The target is an NAD(P)-binding domain-containing protein from Rhizoctonia solani AG-1, possibly just one domain of it. Its site combines an exposed strand with neighboring helices.

Target sequence: MSATKCFIIGATGYLGGTILSELKRSYPDDTFTALARKDEDIQALEKIGVKGIKGTFLDTEKIEHESREADVVINATDADDMGLAKAIIKGLKSKKGRGILIQTRPVFSFFALYALD

Starting 75-residue minibinder: MAKIEPKKIKLSDGRVIDVDRAEIGDDAIYSIKTEYGEFILIQFDNGEVDERTFRIFAEVAEIVNEEYAKLLEKQ

The binder's fourth strand pairs with target L101 and Q103, while its helix lies along target Y14 to Y27. All structures here are computed, and each effect on binding reflects a model's assessment of the interface, not a measurement. Every variant changes the parent sequence, the best binder so far.

## Variant 1

In F44H+E48Y+E59M+Y68R, the main loop change replaces F44, which nestles among target I89, L92, K93 and L101. The variant ranks lower. H44 keeps only target L92 and K93, suggesting that a smaller, polar ring fills this hydrophobic pocket poorly.

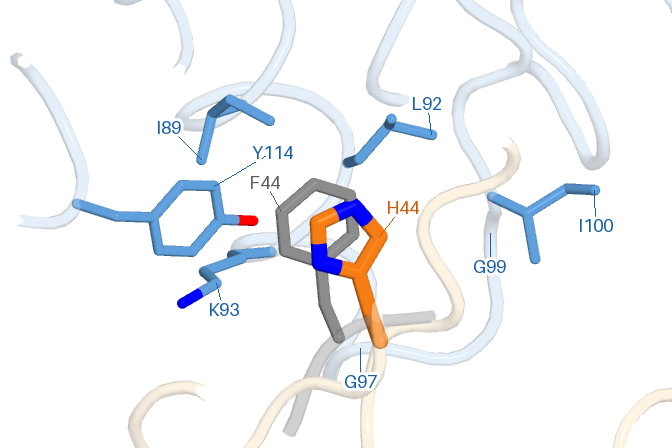
F44H near target I89, L92 and K93, with the old side chain gray, the new one orange and target residues blue. These views use one predicted model apiece and draw its polar contacts as dashes; the text follows the consensus of the predictions, so the two can differ.

## Variant 2

F44S+R52Q+E59D+E67G alters the pocket residue and three helix positions, including R52, which hydrogen-bonds to target T4 and forms a salt bridge with target D30. Predicted binding is reduced. S44 gives up the pocket, Q52 keeps hydrogen bonds but no salt bridge, and G67 only grazes the target. Any of these losses could contribute.

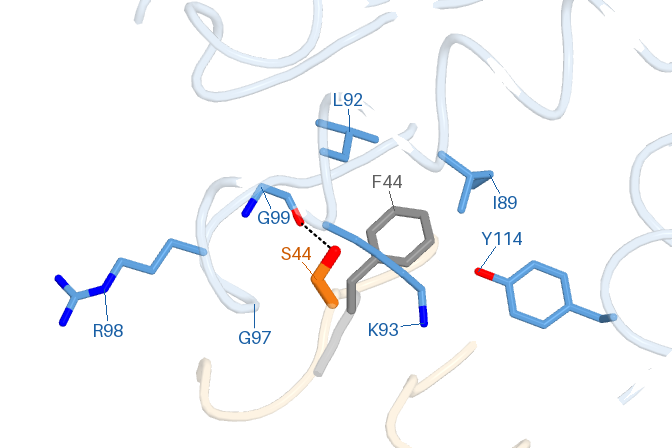
F44S beside target I89, L92, K93 and G99.

## Variant 3

V49I+R52P+E59S+L71F includes helix residues E59, which touches target L23 and S26, and L71, which rests on target Y14. It is predicted to bind worse. S59 bonds to target Y27 instead, F71 makes no lasting contact, and P52 loses the salt bridge. Proline may also disturb the helix.

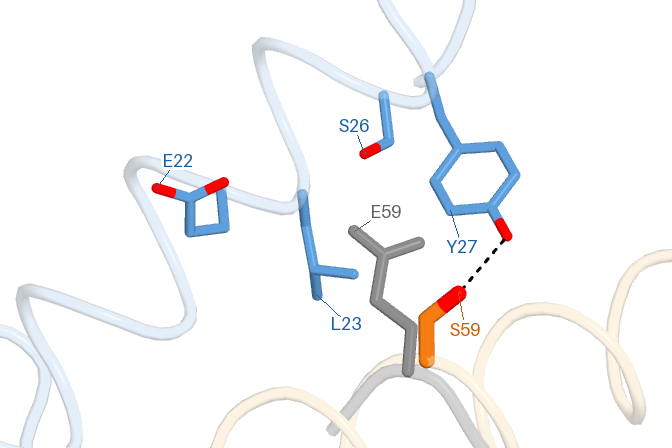
E59S with target L23, S26 and Y27.

## Variant 4

E35P+E59K+E67I+L71E again changes the helix, where E67 hydrogen-bonds to target Y14. The combination is predicted to impair binding. I67 preserves packing but cannot make that bond, and K59 approaches target R25, where like charges may repel.

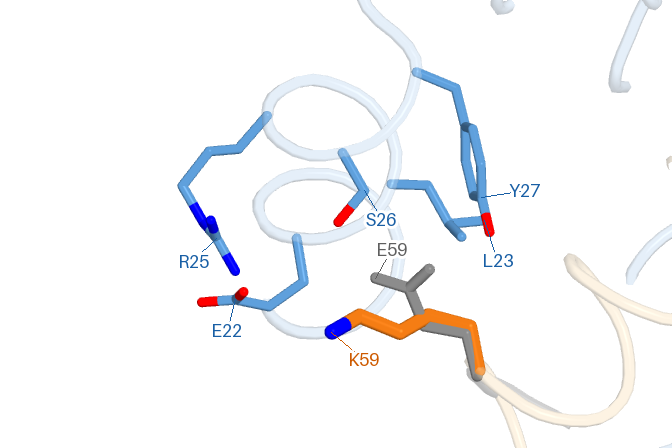
E59K near target L23, R25 and S26.

## Variant 5

F44Y+R52M changes the pocket residue and the partner of target D30. It ranks far lower. Y44 retains the pocket contacts except target L101, while M52 lies against target Y27 without either polar bond. Losing those bonds is a plausible cause, though neither change is isolated.

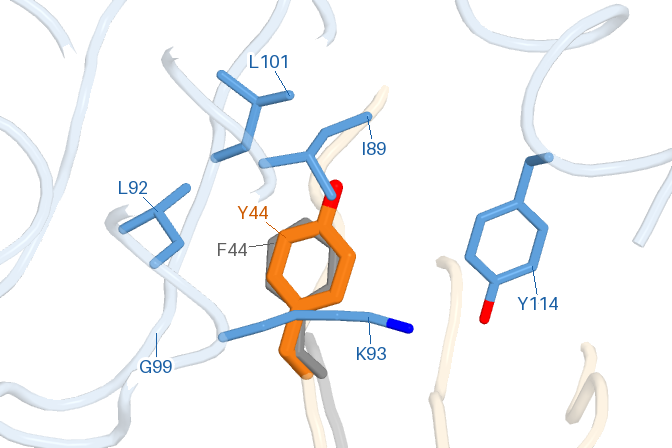
F44Y among target I89, L92, K93 and L101.

## Variant 6

D27Y+Q43I+E48T+E67I reaches the binder's third strand, where D27 pairs with target K93 and hydrogen-bonds to target Y114. By the model, this variant is less likely to bind. The new tyrosine still meets target K93 but loses the salt bridge and target Y114, so an acid may suit this spot better.

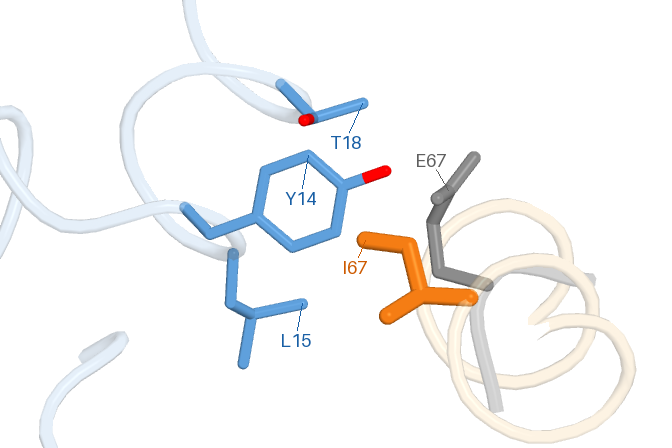
E67I against target Y14, L15 and T18.

## Variant 7

F39I+Q43D+D45E+V64P replaces F39, which rests on target T104, and V64, which meets target L15 and I19. Predicted binding falls sharply. I39 keeps its contact, but P64 disengages and nearby helix contacts thin out. Proline lacks a backbone amide hydrogen and probably distorts the helix.

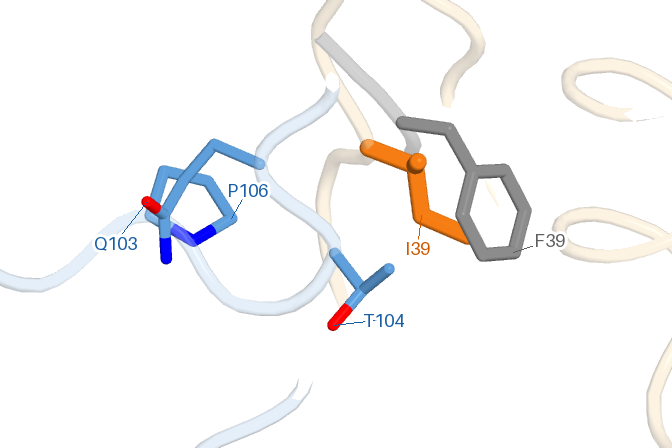
F39I beside target Q103, T104 and P106.

## Variant 8

Y68R+A69K changes two helix neighbors: Y68 touches target L15 and hydrogen-bonds to target R105, while A69 has no lasting contact. The pair is predicted to improve binding and enters the parent sequence. R68 bonds to the backbone of target T104, and K69 stays off the target. That bond may outweigh the nearby positive charge of target R105. Variant 1 also carried Y68R, so its other changes may have masked a benefit.

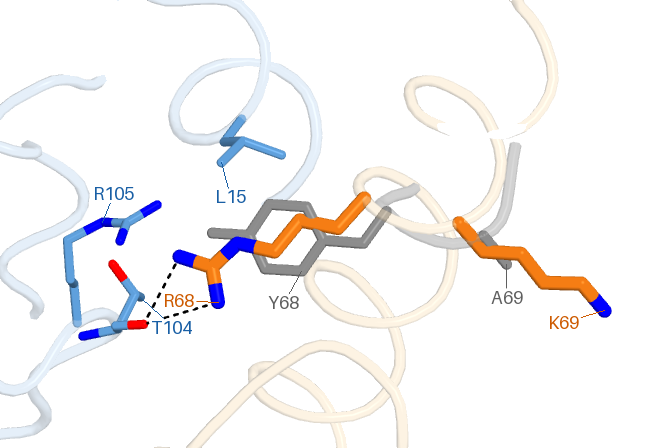
Y68R+A69K with target L15, T104 and R105.

## Variant 9

G25N+E59K changes a noncontacting loop glycine and the glutamate bonded to target S26. It ranks below the new parent sequence. N25 merely brushes target D117. K59 removes a like-charge pairing with target E22 but creates one with target R25 and loses the hydrogen bond, apparently a poor trade.

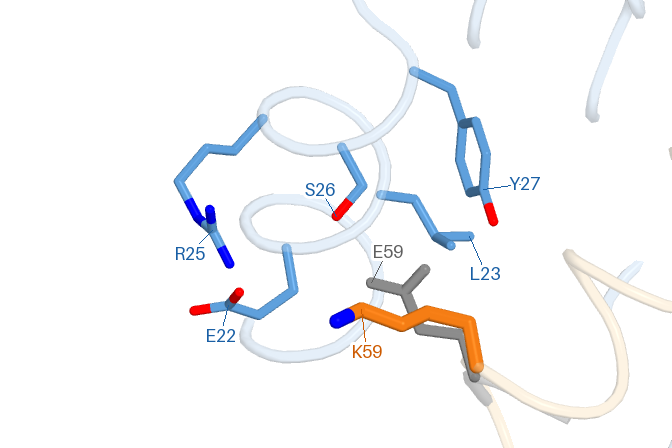
E59K amid target E22, R25 and S26.

## Variant 10

A2G+D45G replaces two loop residues, the noncontacting A2 and D45, which forms a salt bridge with target K93. Predicted binding is essentially unchanged, and the parent sequence stays. G45 loses the bridge, which seems dispensable, perhaps because binder D27 also pairs with that lysine.

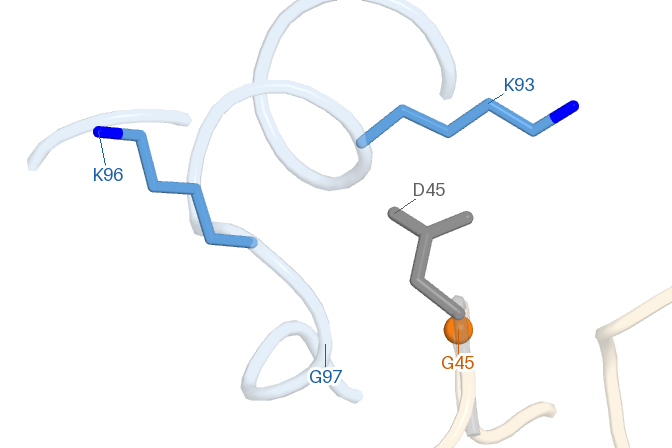
D45G near target K93 and G97.

## Variant 11

I42L+R52L+I56V+E59K includes strand residue I42, against target L101 and Y114, and helix residue I56, against target L23 and Y27. It is predicted to bind much worse. L42 shifts its packing toward target F110, and V56 reaches only target L23. Binder R55 takes over target T4 and D30 from position 52, apparently too little to offset the combined losses.

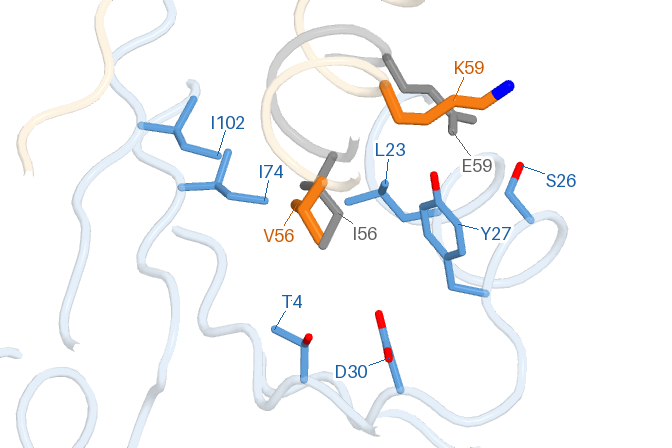
I56V+E59K with target L23, S26 and Y27.

## Variant 12

D18E+I42F+F44D+R52S changes both residues that pack against target L101, along with the partner of target D30. Predicted binding is greatly reduced. F42 gains hydrophobic contacts, but D44 loses much of the pocket and S52 disengages. Placing a charge beside a hydrophobic pocket is probably costly.

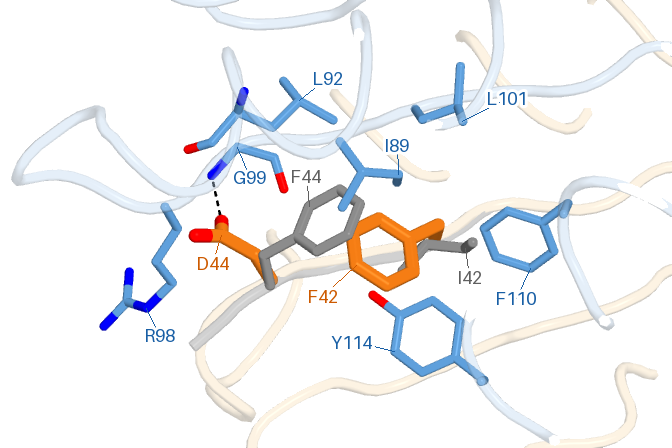
F44D+I42F among target I89, L92, L101 and F110.

## Variant 13

I24T+L41M changes two strand residues: I24 touches target Y114, and L41 touches target I100 and I102. The variant ranks lower. M41 keeps both partners whereas T24 loses its own, pointing to lost hydrophobic cover on the tyrosine as a likely cause.

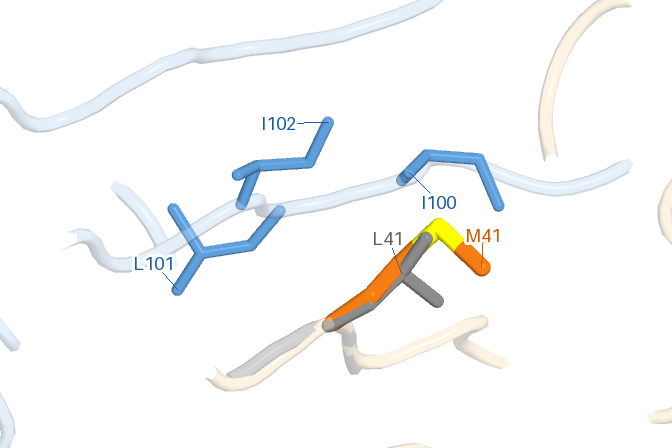
L41M over target I100 and I102.

## Variant 14

I17L+F44Y+D45G+K69A alters the pocket residue, the adjacent salt bridge to target K93, and two noncontacting positions. It ranks about level and is not carried forward. Y44 still occupies most of the pocket. This tolerance suggests that R52M drove the decline in variant 5, and that Y68R mattered more than A69K in variant 8.

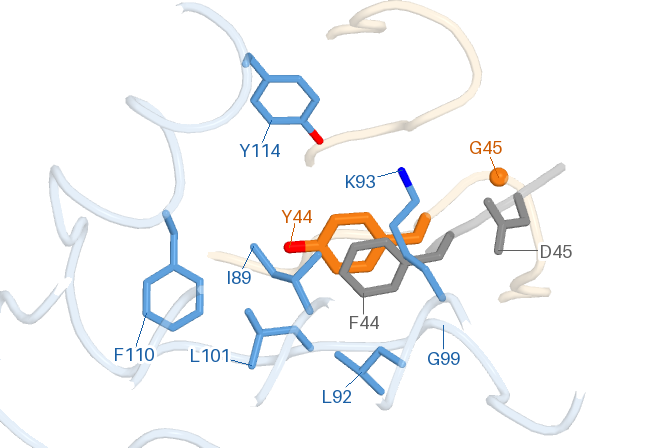
F44Y+D45G beside target I89, L92, K93 and G99.

## Variant 15

G25N+I40E+R52K+V64T includes I40, whose backbone pairs with target Q103, R52 at target T4 and D30, and V64 at target L15 and I19. Predicted binding is improved, and all four changes join the parent sequence.

E40 adds a hydrogen bond to target Q103 and packing against target P106. K52 preserves arginine's interactions while adding target Y27 and the backbone of target S2. T64 keeps only target L15, and N25 skims target D117. The richer contacts at positions 40 and 52 plausibly explain the gain, though neither is tested alone.

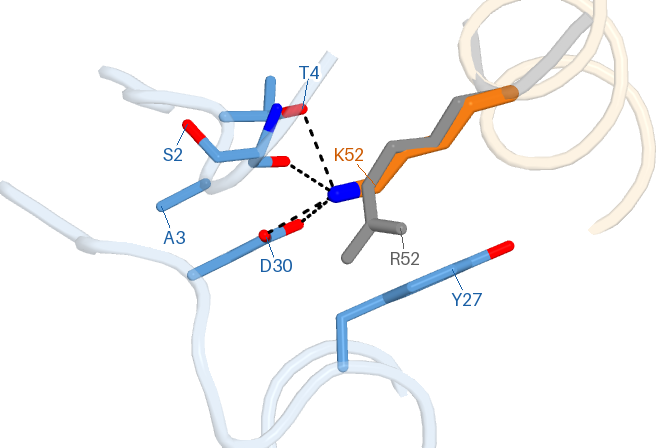
R52K with target S2, T4, Y27 and D30.

## Variant 16

F44L+I56V+F57Y+E59R changes the pocket residue and the helix face over target L23, Y27 and I102. The model finds it much less likely to bind. Most packing survives, and R59 pairs with target E22, although it also nears target R25 and L44 loses target L101. The contacts do not fully explain so large a drop.

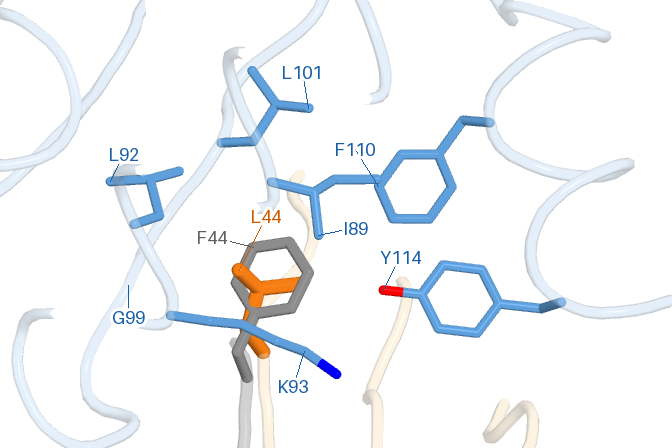
F44L among target I89, L92, K93 and L101.

## Variant 17

E38Y+E40R+L41V+K52T alters the strand along target I100, I102, Q103 and P106, plus the lysine at target D30. It ranks far lower. R40 keeps its backbone pairing but not the extra hydrogen bond, Y38 loses target P106, and V41 loses target I100. T52 also drops the salt bridge, so two regions probably suffer together.

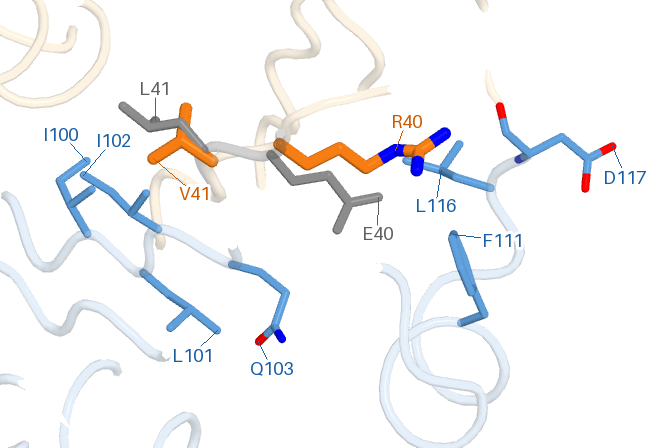
E40R+L41V along target I100, I102, Q103 and F111.

## Variant 18

D45V+K52L+F57I+E59Y replaces partners of target K93, D30, I102 and S26, respectively. The set is predicted to impair binding severely. I57 and Y59 keep those partners, but V45 and L52 disengage. Because removing D45 was tolerated earlier, losing K52 is the likelier cause.

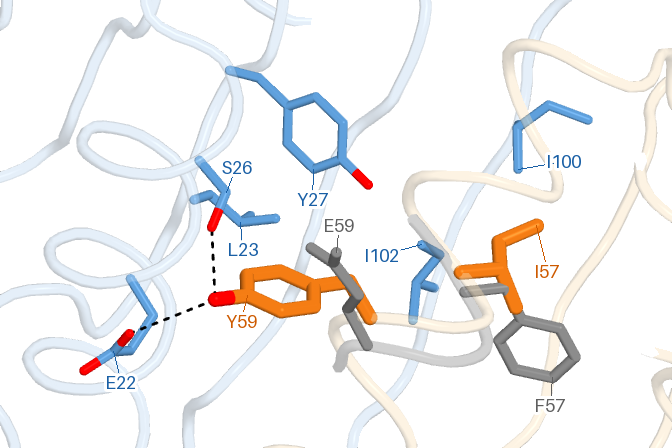
E59Y+F57I near target L23, S26, Y27 and I102.

## What the target favors

The best design is variant 15, which carries G25N+I40E+R52K+V64T+Y68R+A69K. It ranks far above the start, and its interface is predicted with confidence.

Final sequence: MAKIEPKKIKLSDGRVIDVDRAEINDDAIYSIKTEYGEFELIQFDNGEVDEKTFRIFAEVAEITNEERKKLLEKQ

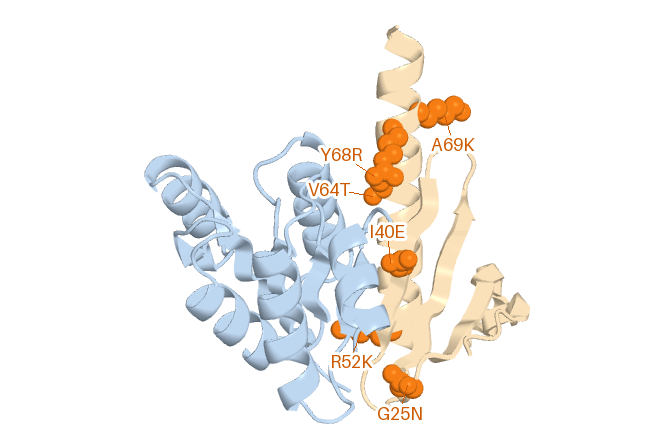
The final complex, with the target pale blue, the binder pale orange and side chains that differ from the start as orange spheres.

The predictions favor a binder strand that pairs with target L101 and Q103, with hydrophobic L41 and I42 and a hydrogen-bonding E40. Binder position 44 suits phenylalanine, or tyrosine, in the pocket by target I89 and L92. Position 52 suits a long, positive side chain reaching target T4 and D30. Binder I24 and D27 cover target Y114, hydrophobic I56, F57, V60 and I63 line the helix face, and R68 reaches the backbone of target T104. The salt bridge from binder D45 appears optional.

The predictions disfavor uncharged residues at binder position 52, small or charged ones at 44, proline in the helix, and replacement of E59. These preferences are inferred from changes made in combination.